The target is a DUF4123 domain-containing protein from Aquabacterium sp.

Target sequence: MDRYLEALERVRRTNPFAHLFALVDGLQHEAAFGQVLTAEQGVALFLGTPDEPLAHAGPWLIDVQAQHDLCSALADAELVAPVCSWLITAVPFPGLVQLLQNKLDMRLPDGKVALIRYHDPRVLRRLALTLRPDQRETFFEHIDEWHFMVDGQAFHVGRGQ

Starting binder: MEEFSFRVVKVTKPNDSFKLVELEDEKTGDTVYVLIDDDGNIIWIRSDNLSVRYLGYLLQRYIKPLLKDI

Co-folded model of the target and the binder:
Amino acid sequence: MDRYLEALERVRRTNPFAHLFALVDGLQHEAAFGQVLTAEQGVALFLGTPDEPLAHAGPWLIDVQAQHDLCSALADAELVAPVCSWLITAVPFPGLVQLLQNKLDMRLPDGKVALIRYHDPRVLRRLALTLRPDQRETFFEHIDEWHFMVDGQAFHVGRGQ
Amino acid sequence: MEEFSFRVVKVTKPNDSFKLVELEDEKTGDTVYVLIDDDGNIIWIRSDNLSVRYLGYLLQRYIKPLLKDI
Repeated sequence: MDRYLEALERVRRTNPFAHLFALVDGLQHEAAFGQVLTAEQGVALFLGTPDEPLAHAGPWLIDVQAQHDLCSALADAELVAPVCSWLITAVPFPGLVQLLQNKLDMRLPDGKVALIRYHDPRVLRRLALTLRPDQRETFFEHIDEWHFMVDGQAFHVGRGQ
Repeated sequence: MEEFSFRVVKVTKPNDSFKLVELEDEKTGDTVYVLIDDDGNIIWIRSDNLSVRYLGYLLQRYIKPLLKDI
């Protein structure tokens, strides 16, 4: 947790309304902790879709300030499992839910819709490495820093980088 | 009992970093497209007839070993 709180303090020097959020892979969380996340803990991003019964196993957004103990446990778990990533942004929680939901469904050139699995930090790392500069700007817009860990190695990306 | 059965129909490489895998649901005949990176991570999922969120669950939980060897 300390490194994410330090990153938040650094970002707040130029963006004082920035807050810290955790994006959790619900399936990885269930595998690591033996239980599912709840509506008291965060918002499942698959809510409001026909697949709402599977929402527990999809992406969840958590306000770190409201869920300090849970997020401290997530920070420990990510050292050994791809359970989460972390966002620093001034977008308020309800707006961030909508912004992230809009990133889940990508319209392909043939008009078909694909699910992009960016809530998996391994996928997020791949996107950060392979997106063209214009695609990176669009995908990461409104996010000051997005932190993730893969195989014990830490990364971050964002609009300001 | 196992109730999920997919087979690999076709694999193409749209570029050096990715494989595009065409799967068929053996029960329904429905086609699923999966973009996979060199490490076997599932980047995105597309289907004409099936829920992509449900497929994301299935592929991660039950079928990922099938995709590893391609």

All structures and binding effects described here are computed predictions, not measurements.

## Candidate 1

Changing the binder's Ile43 to Ala, Ile45 to Pro and Arg61 to Glu is predicted to be very harmful. No reliable pose emerges. Originally, strand residues Ile43 and Ile45 pair backbones with target Arg117 and Leu115, while helical Arg61 touches target Leu27. Proline lacks an amide hydrogen and suits strands poorly, making it a suspect.

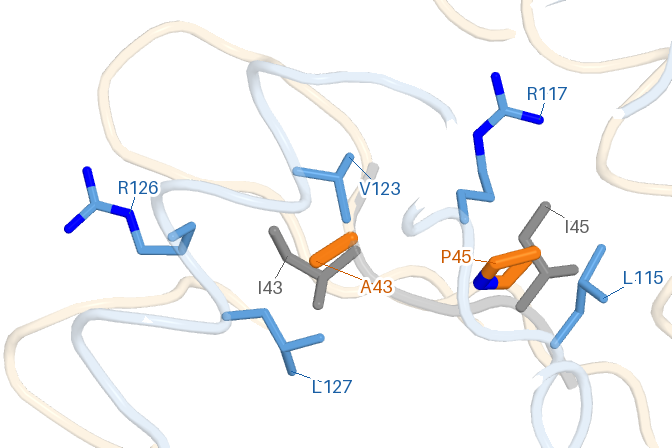
Ile43 to Ala and Ile45 to Pro near target Leu115, Arg117 and Val123, with old side chains gray, new ones orange and target residues blue. Here and below, any dashes link polar atoms that lie close in one sampled model; only those that persist from model to model count as bonds in the text.

## Candidate 2

With Gln60 to Met in the helix, the binder scores below the running best, still the starting design. Methionine keeps glutamine's contact with target Leu27 but loses target Arg117, which may prefer a polar neighbor.

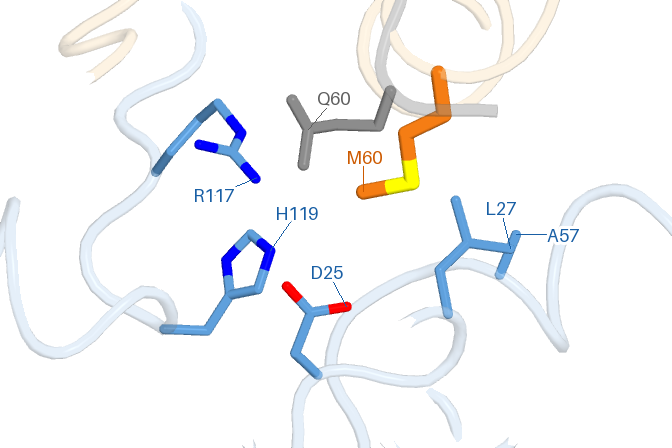
Gln60 to Met near target Leu27 and Arg117, with the old binder overlaid on the new pose.

## Candidate 3

Asp37 to Glu plus Ile45 to Pro is predicted to bind far more weakly. Loop residue Asp37 normally forms a salt bridge with target Arg126. No dependable pose remains, but since glutamate preserves the charge, proline is the likelier cause.

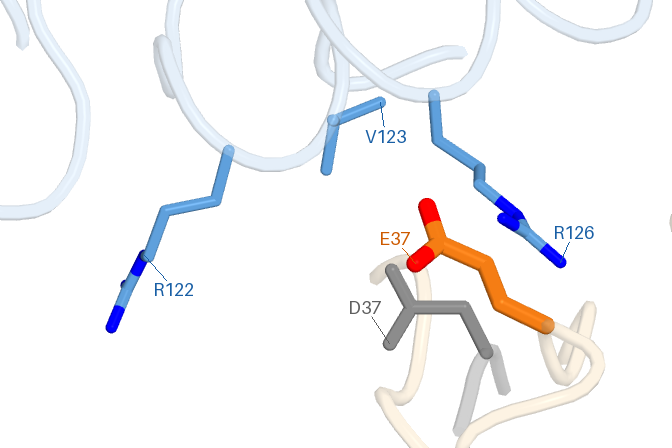
Asp37 to Glu near target Arg122, Val123 and Arg126.

## Candidate 4

Arg46 to Tyr, in the strand, scores far below the running best. The arginine lies against target Leu108, Lys112 and Ala114 and pairs with target Asp110. Tyrosine cannot supply that charge, though without a credible pose the cause is uncertain.

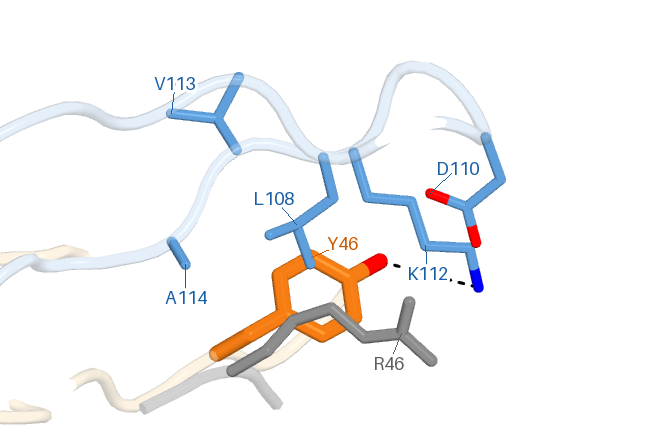
Arg46 to Tyr near target Leu108, Asp110 and Lys112.

## Candidate 5

Three helix substitutions, Tyr54 to Gly, Arg61 to Glu and Leu66 to Tyr, are together predicted to be helpful and become the running best. Glycine largely gives up tyrosine's contact with target Leu54. Glu61 exchanges target Leu27 for a salt bridge with target Arg122, while position 66 has no lasting contact either way.

The pose shifts, bringing binder Tyr57 against target Phe46 and Leu115. Both the extra room and the complementary charge could contribute.

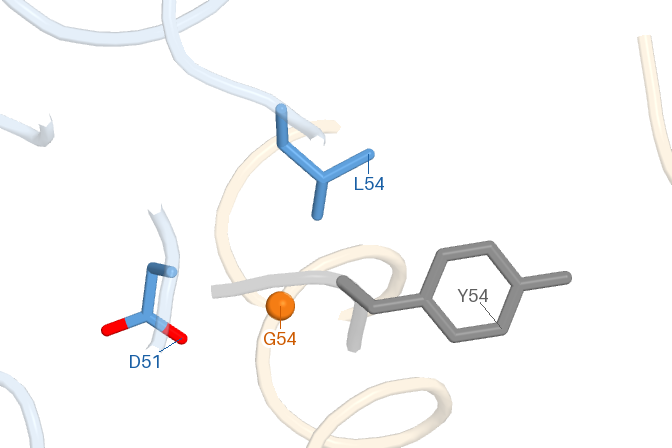
Tyr54 to Gly near target Asp51 and Leu54.

## Candidate 6

Arg53 to His with Tyr57 to Lys, both in the helix, is predicted to be very harmful. No trustworthy pose results. Arg53 had paired with target Asp51, and Tyr57 had nestled among target Phe46, Leu115, Arg117 and His119. Mostly neutral histidine and flexible, positive lysine seem poor stand-ins.

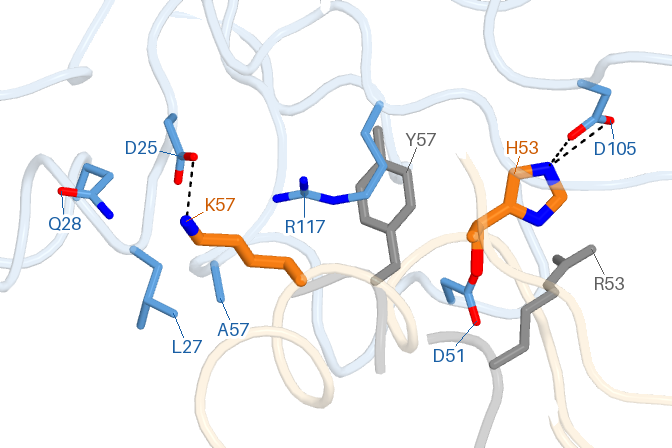
Arg53 to His and Tyr57 to Lys near target Asp51, Ala57 and Arg117.

## Candidate 7

Arg53 to Ala alone is predicted to bind far more weakly. Alanine keeps contact with target Leu115 and adds Phe46, but the salt bridge to target Asp51 disappears. This suggests that the long, positive side chain matters here.

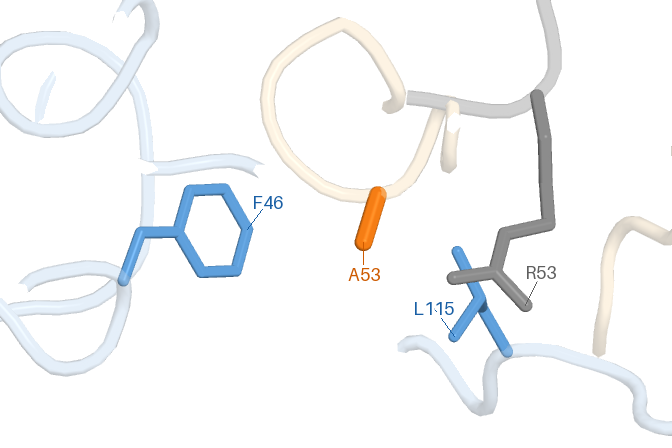
Arg53 to Ala near target Phe46 and Leu115, with the old binder overlaid on the new pose.

## Candidate 8

Arg46 to Tyr, now on the background of candidate 5, scores above the running best and replaces it. Tyrosine gives up target Asp110 and Leu108, stays against target Lys112, Val113 and Ala114, and hydrogen-bonds to Lys112.

The same substitution fared badly in candidate 4, so the arginine's charge cannot be the whole story. Perhaps the shifted pose accommodates the ring.

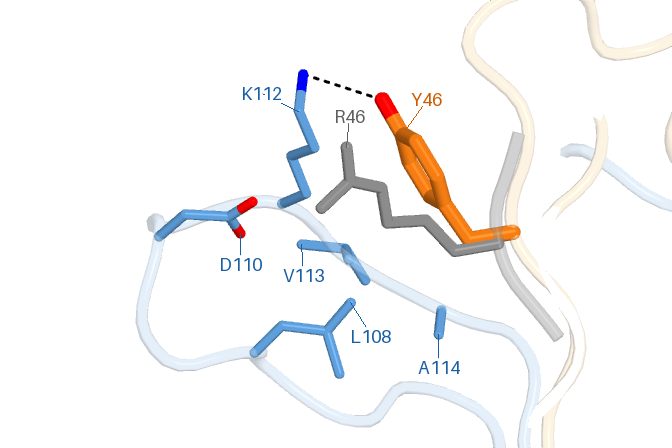
Arg46 to Tyr near target Lys112, Val113 and Ala114.

## Candidate 9

Restoring a small helix side chain with Gly54 to Ala is predicted to be harmful. Glycine only grazes target Leu54, whereas alanine rests on target Asp51. Some contacts appear nearby, but binder Tyr57 leaves target Leu54 and binder Tyr46 loses its hydrogen bond. Even a methyl group may disturb the fit.

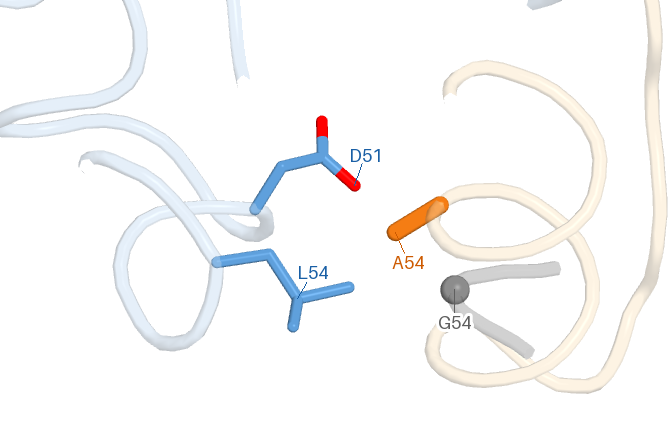
Gly54 to Ala near target Asp51 and Leu54.

## Candidate 10

Phe18 to Asn, Ile43 to Phe and Ile45 to Phe together score far below the running best. The model finds no convincing pose. Loop residue Phe18 had covered target Arg126 and Thr130, and strand residue Ile43 had sat against target Val123 and Arg126. Lost loop packing or crowding along the paired strand could be responsible.

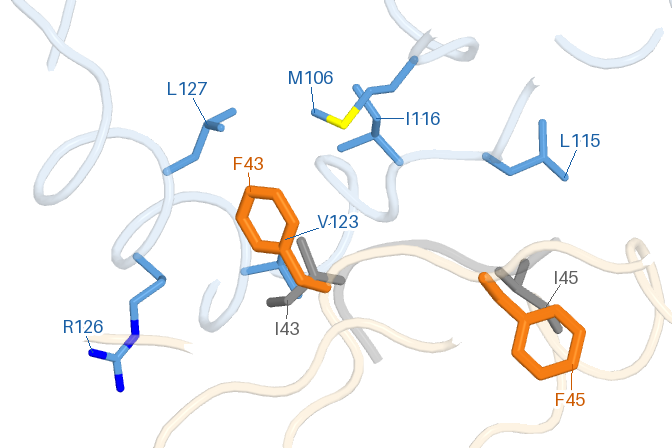
Ile43 to Phe and Ile45 to Phe near target Leu115, Val123 and Arg126.

## Candidate 11

Asp39 to Ala with Tyr57 to Gln is predicted to bind much more weakly. Loop position 39 loses its salt bridge to target Arg126, although binder Asp38 gains one. Gln57 makes hydrogen bonds but loses the ring's packing against target Leu27, Leu54 and Leu115. Polar contacts may not make up for that surface, though both substitutions could be at fault.

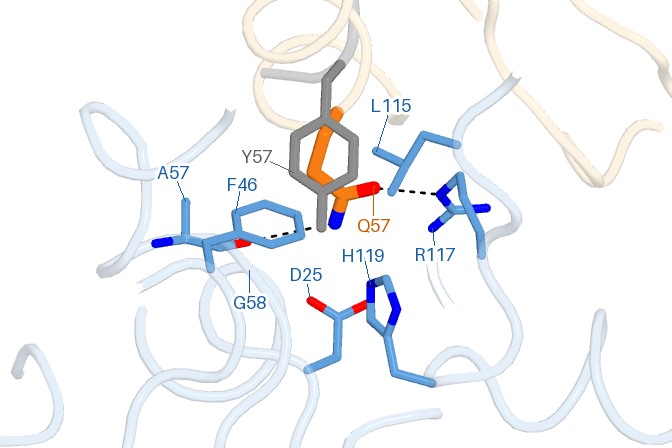
Tyr57 to Gln near target Phe46, Arg117 and His119.

## Candidate 12

Leu50 to Ile, in the helix, is predicted to be harmless, scoring about level, and is not kept. Both isomers merely brush target Pro50, with isoleucine also skimming target Asp51, so little seems to depend on their shape.

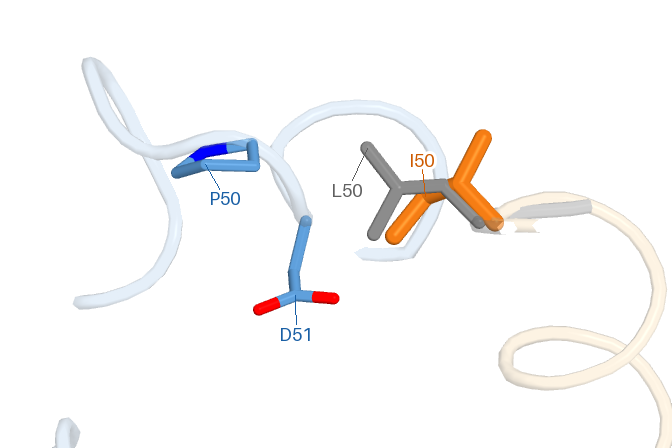
Leu50 to Ile near target Pro50 and Asp51.

## Candidate 13

Ile45 to Pro with Lys64 to Arg is predicted to be very harmful. Again a proline-bearing design has no reliable pose, consistent with disrupted backbone pairing to target Leu115. Arginine at helix position 64 also retains a positive charge where lysine sat near target Arg122.

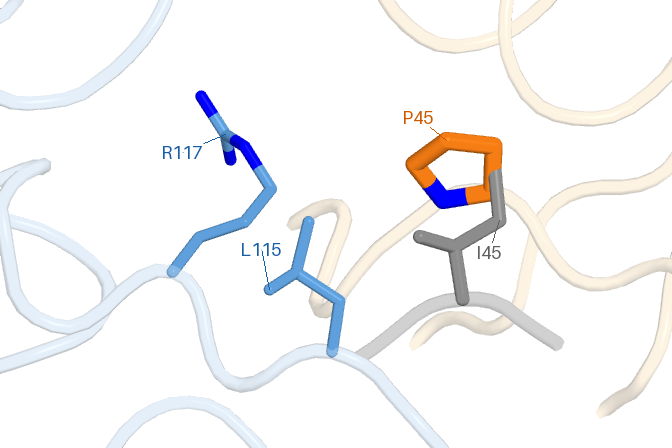
Ile45 to Pro near target Leu115 and Arg117.

## Candidate 14

With Ser17 to Ile and Pro65 to Glu, the binder is predicted to bind more tightly and becomes the running best. Where the loop serine scarcely reached target Thr130, isoleucine lies against target Arg126, whose aliphatic stem suits a nonpolar partner. Binder Asp38 also gains a salt bridge to that arginine.

Position 65 makes no persistent target contact, but removing proline could steady the helix. Either substitution may be contributing.

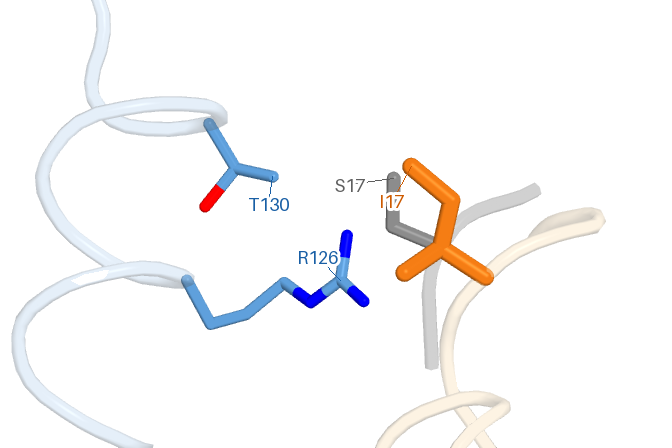
Ser17 to Ile near target Arg126 and Thr130.

## Candidate 15

Ile45 to Phe, Leu50 to Ile and Tyr57 to Thr together score below the running best. Phe45 preserves the backbone pairing, and Ile50 still meets target Pro50. Of tyrosine's partners, the short Thr57 retains only target Leu54 and Ala57, which is the likeliest source of the loss.

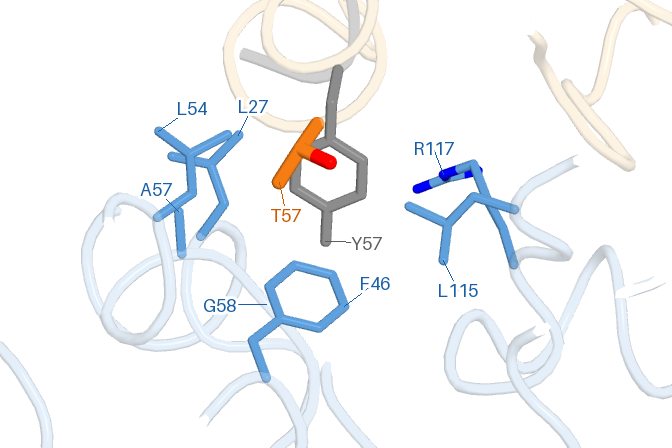
Tyr57 to Thr near target Phe46, Leu54 and Ala57.

## Candidate 16

Asn41 to Glu with Tyr57 to His is predicted to bind far more weakly. In the loop, Glu41 adds a salt bridge to asparagine's contact with target Arg122, but sits near the like-charged target Asp120. His57 loses target Leu27, Leu115, Arg117 and His119. Repulsion and the smaller ring are both plausible causes.

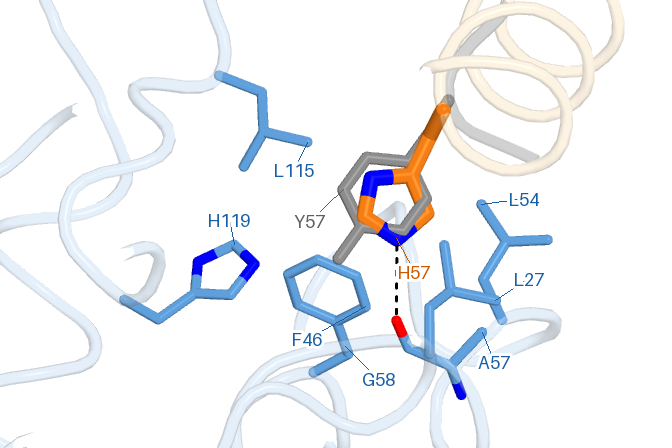
Tyr57 to His near target Phe46, Leu54 and His119.

## Candidate 17

Ile42 to Gln, Arg53 to Phe and Gly54 to Arg are jointly predicted to be very harmful. Loop residue Gln42 keeps the backbone hydrogen bond to target Arg117 but loses the packing. The pose moves, and neither new helix residue holds a target contact. Losing the bridge to target Asp51 and enlarging position 54 echo candidates 7 and 9.

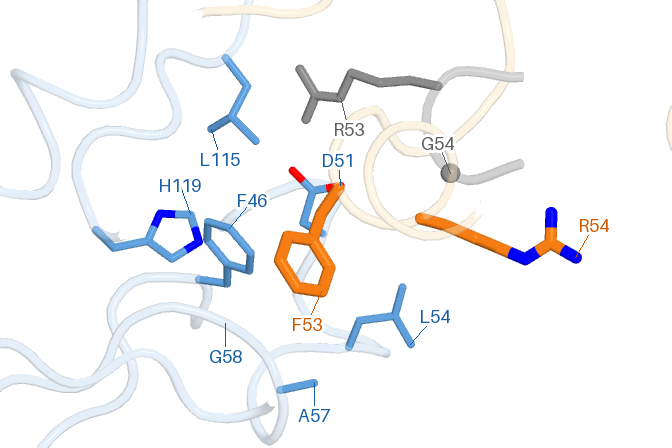
Arg53 to Phe and Gly54 to Arg near target Asp51 and Leu54, with the old binder overlaid on the new pose.

## The overall best

Candidate 14 is the best design, predicted to bind far more tightly than the start and with a confidently modelled interface. It carries Ser17 to Ile, Arg46 to Tyr, Tyr54 to Gly, Arg61 to Glu, Pro65 to Glu and Leu66 to Tyr.

Final binder: MEEFSFRVVKVTKPNDIFKLVELEDEKTGDTVYVLIDDDGNIIWIYSDNLSVRGLGYLLQEYIKEYLKDI

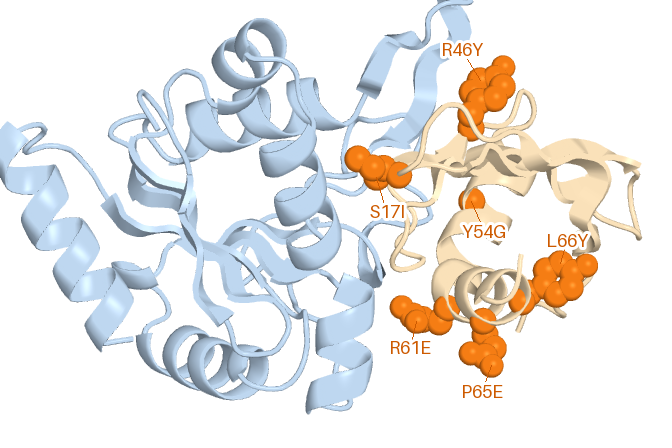
The final complex, with the target pale blue, the binder pale orange and side chains that differ from the start as orange spheres.

## What this target wants

The predictions favor a binder strand whose Ile43 and Ile45 pair with the backbone of target Arg117 and Leu115. Alongside them, Trp44 covers target Leu108, Ala114 and Ile116, and tyrosine suits position 46 once the helix substitutions of candidate 5 are present.

In the helix, they favor a positive Arg53 facing target Asp51, glycine at 54, a polar Gln60 beside target Arg117 and an acidic Glu61 facing target Arg122. Tyr57 offers both a broad ring and hydrogen bonding, and every replacement scores lower, though none is tested alone. Around target Arg126, the favored loops combine nonpolar Ile17 and Phe18 with acidic Asp37, Asp38 and Asp39.

The predictions argue against proline in the paired strand, removing the charge at 53, adding bulk at 54 in the shifted pose, methionine at 60 and giving up the tyrosine at 57.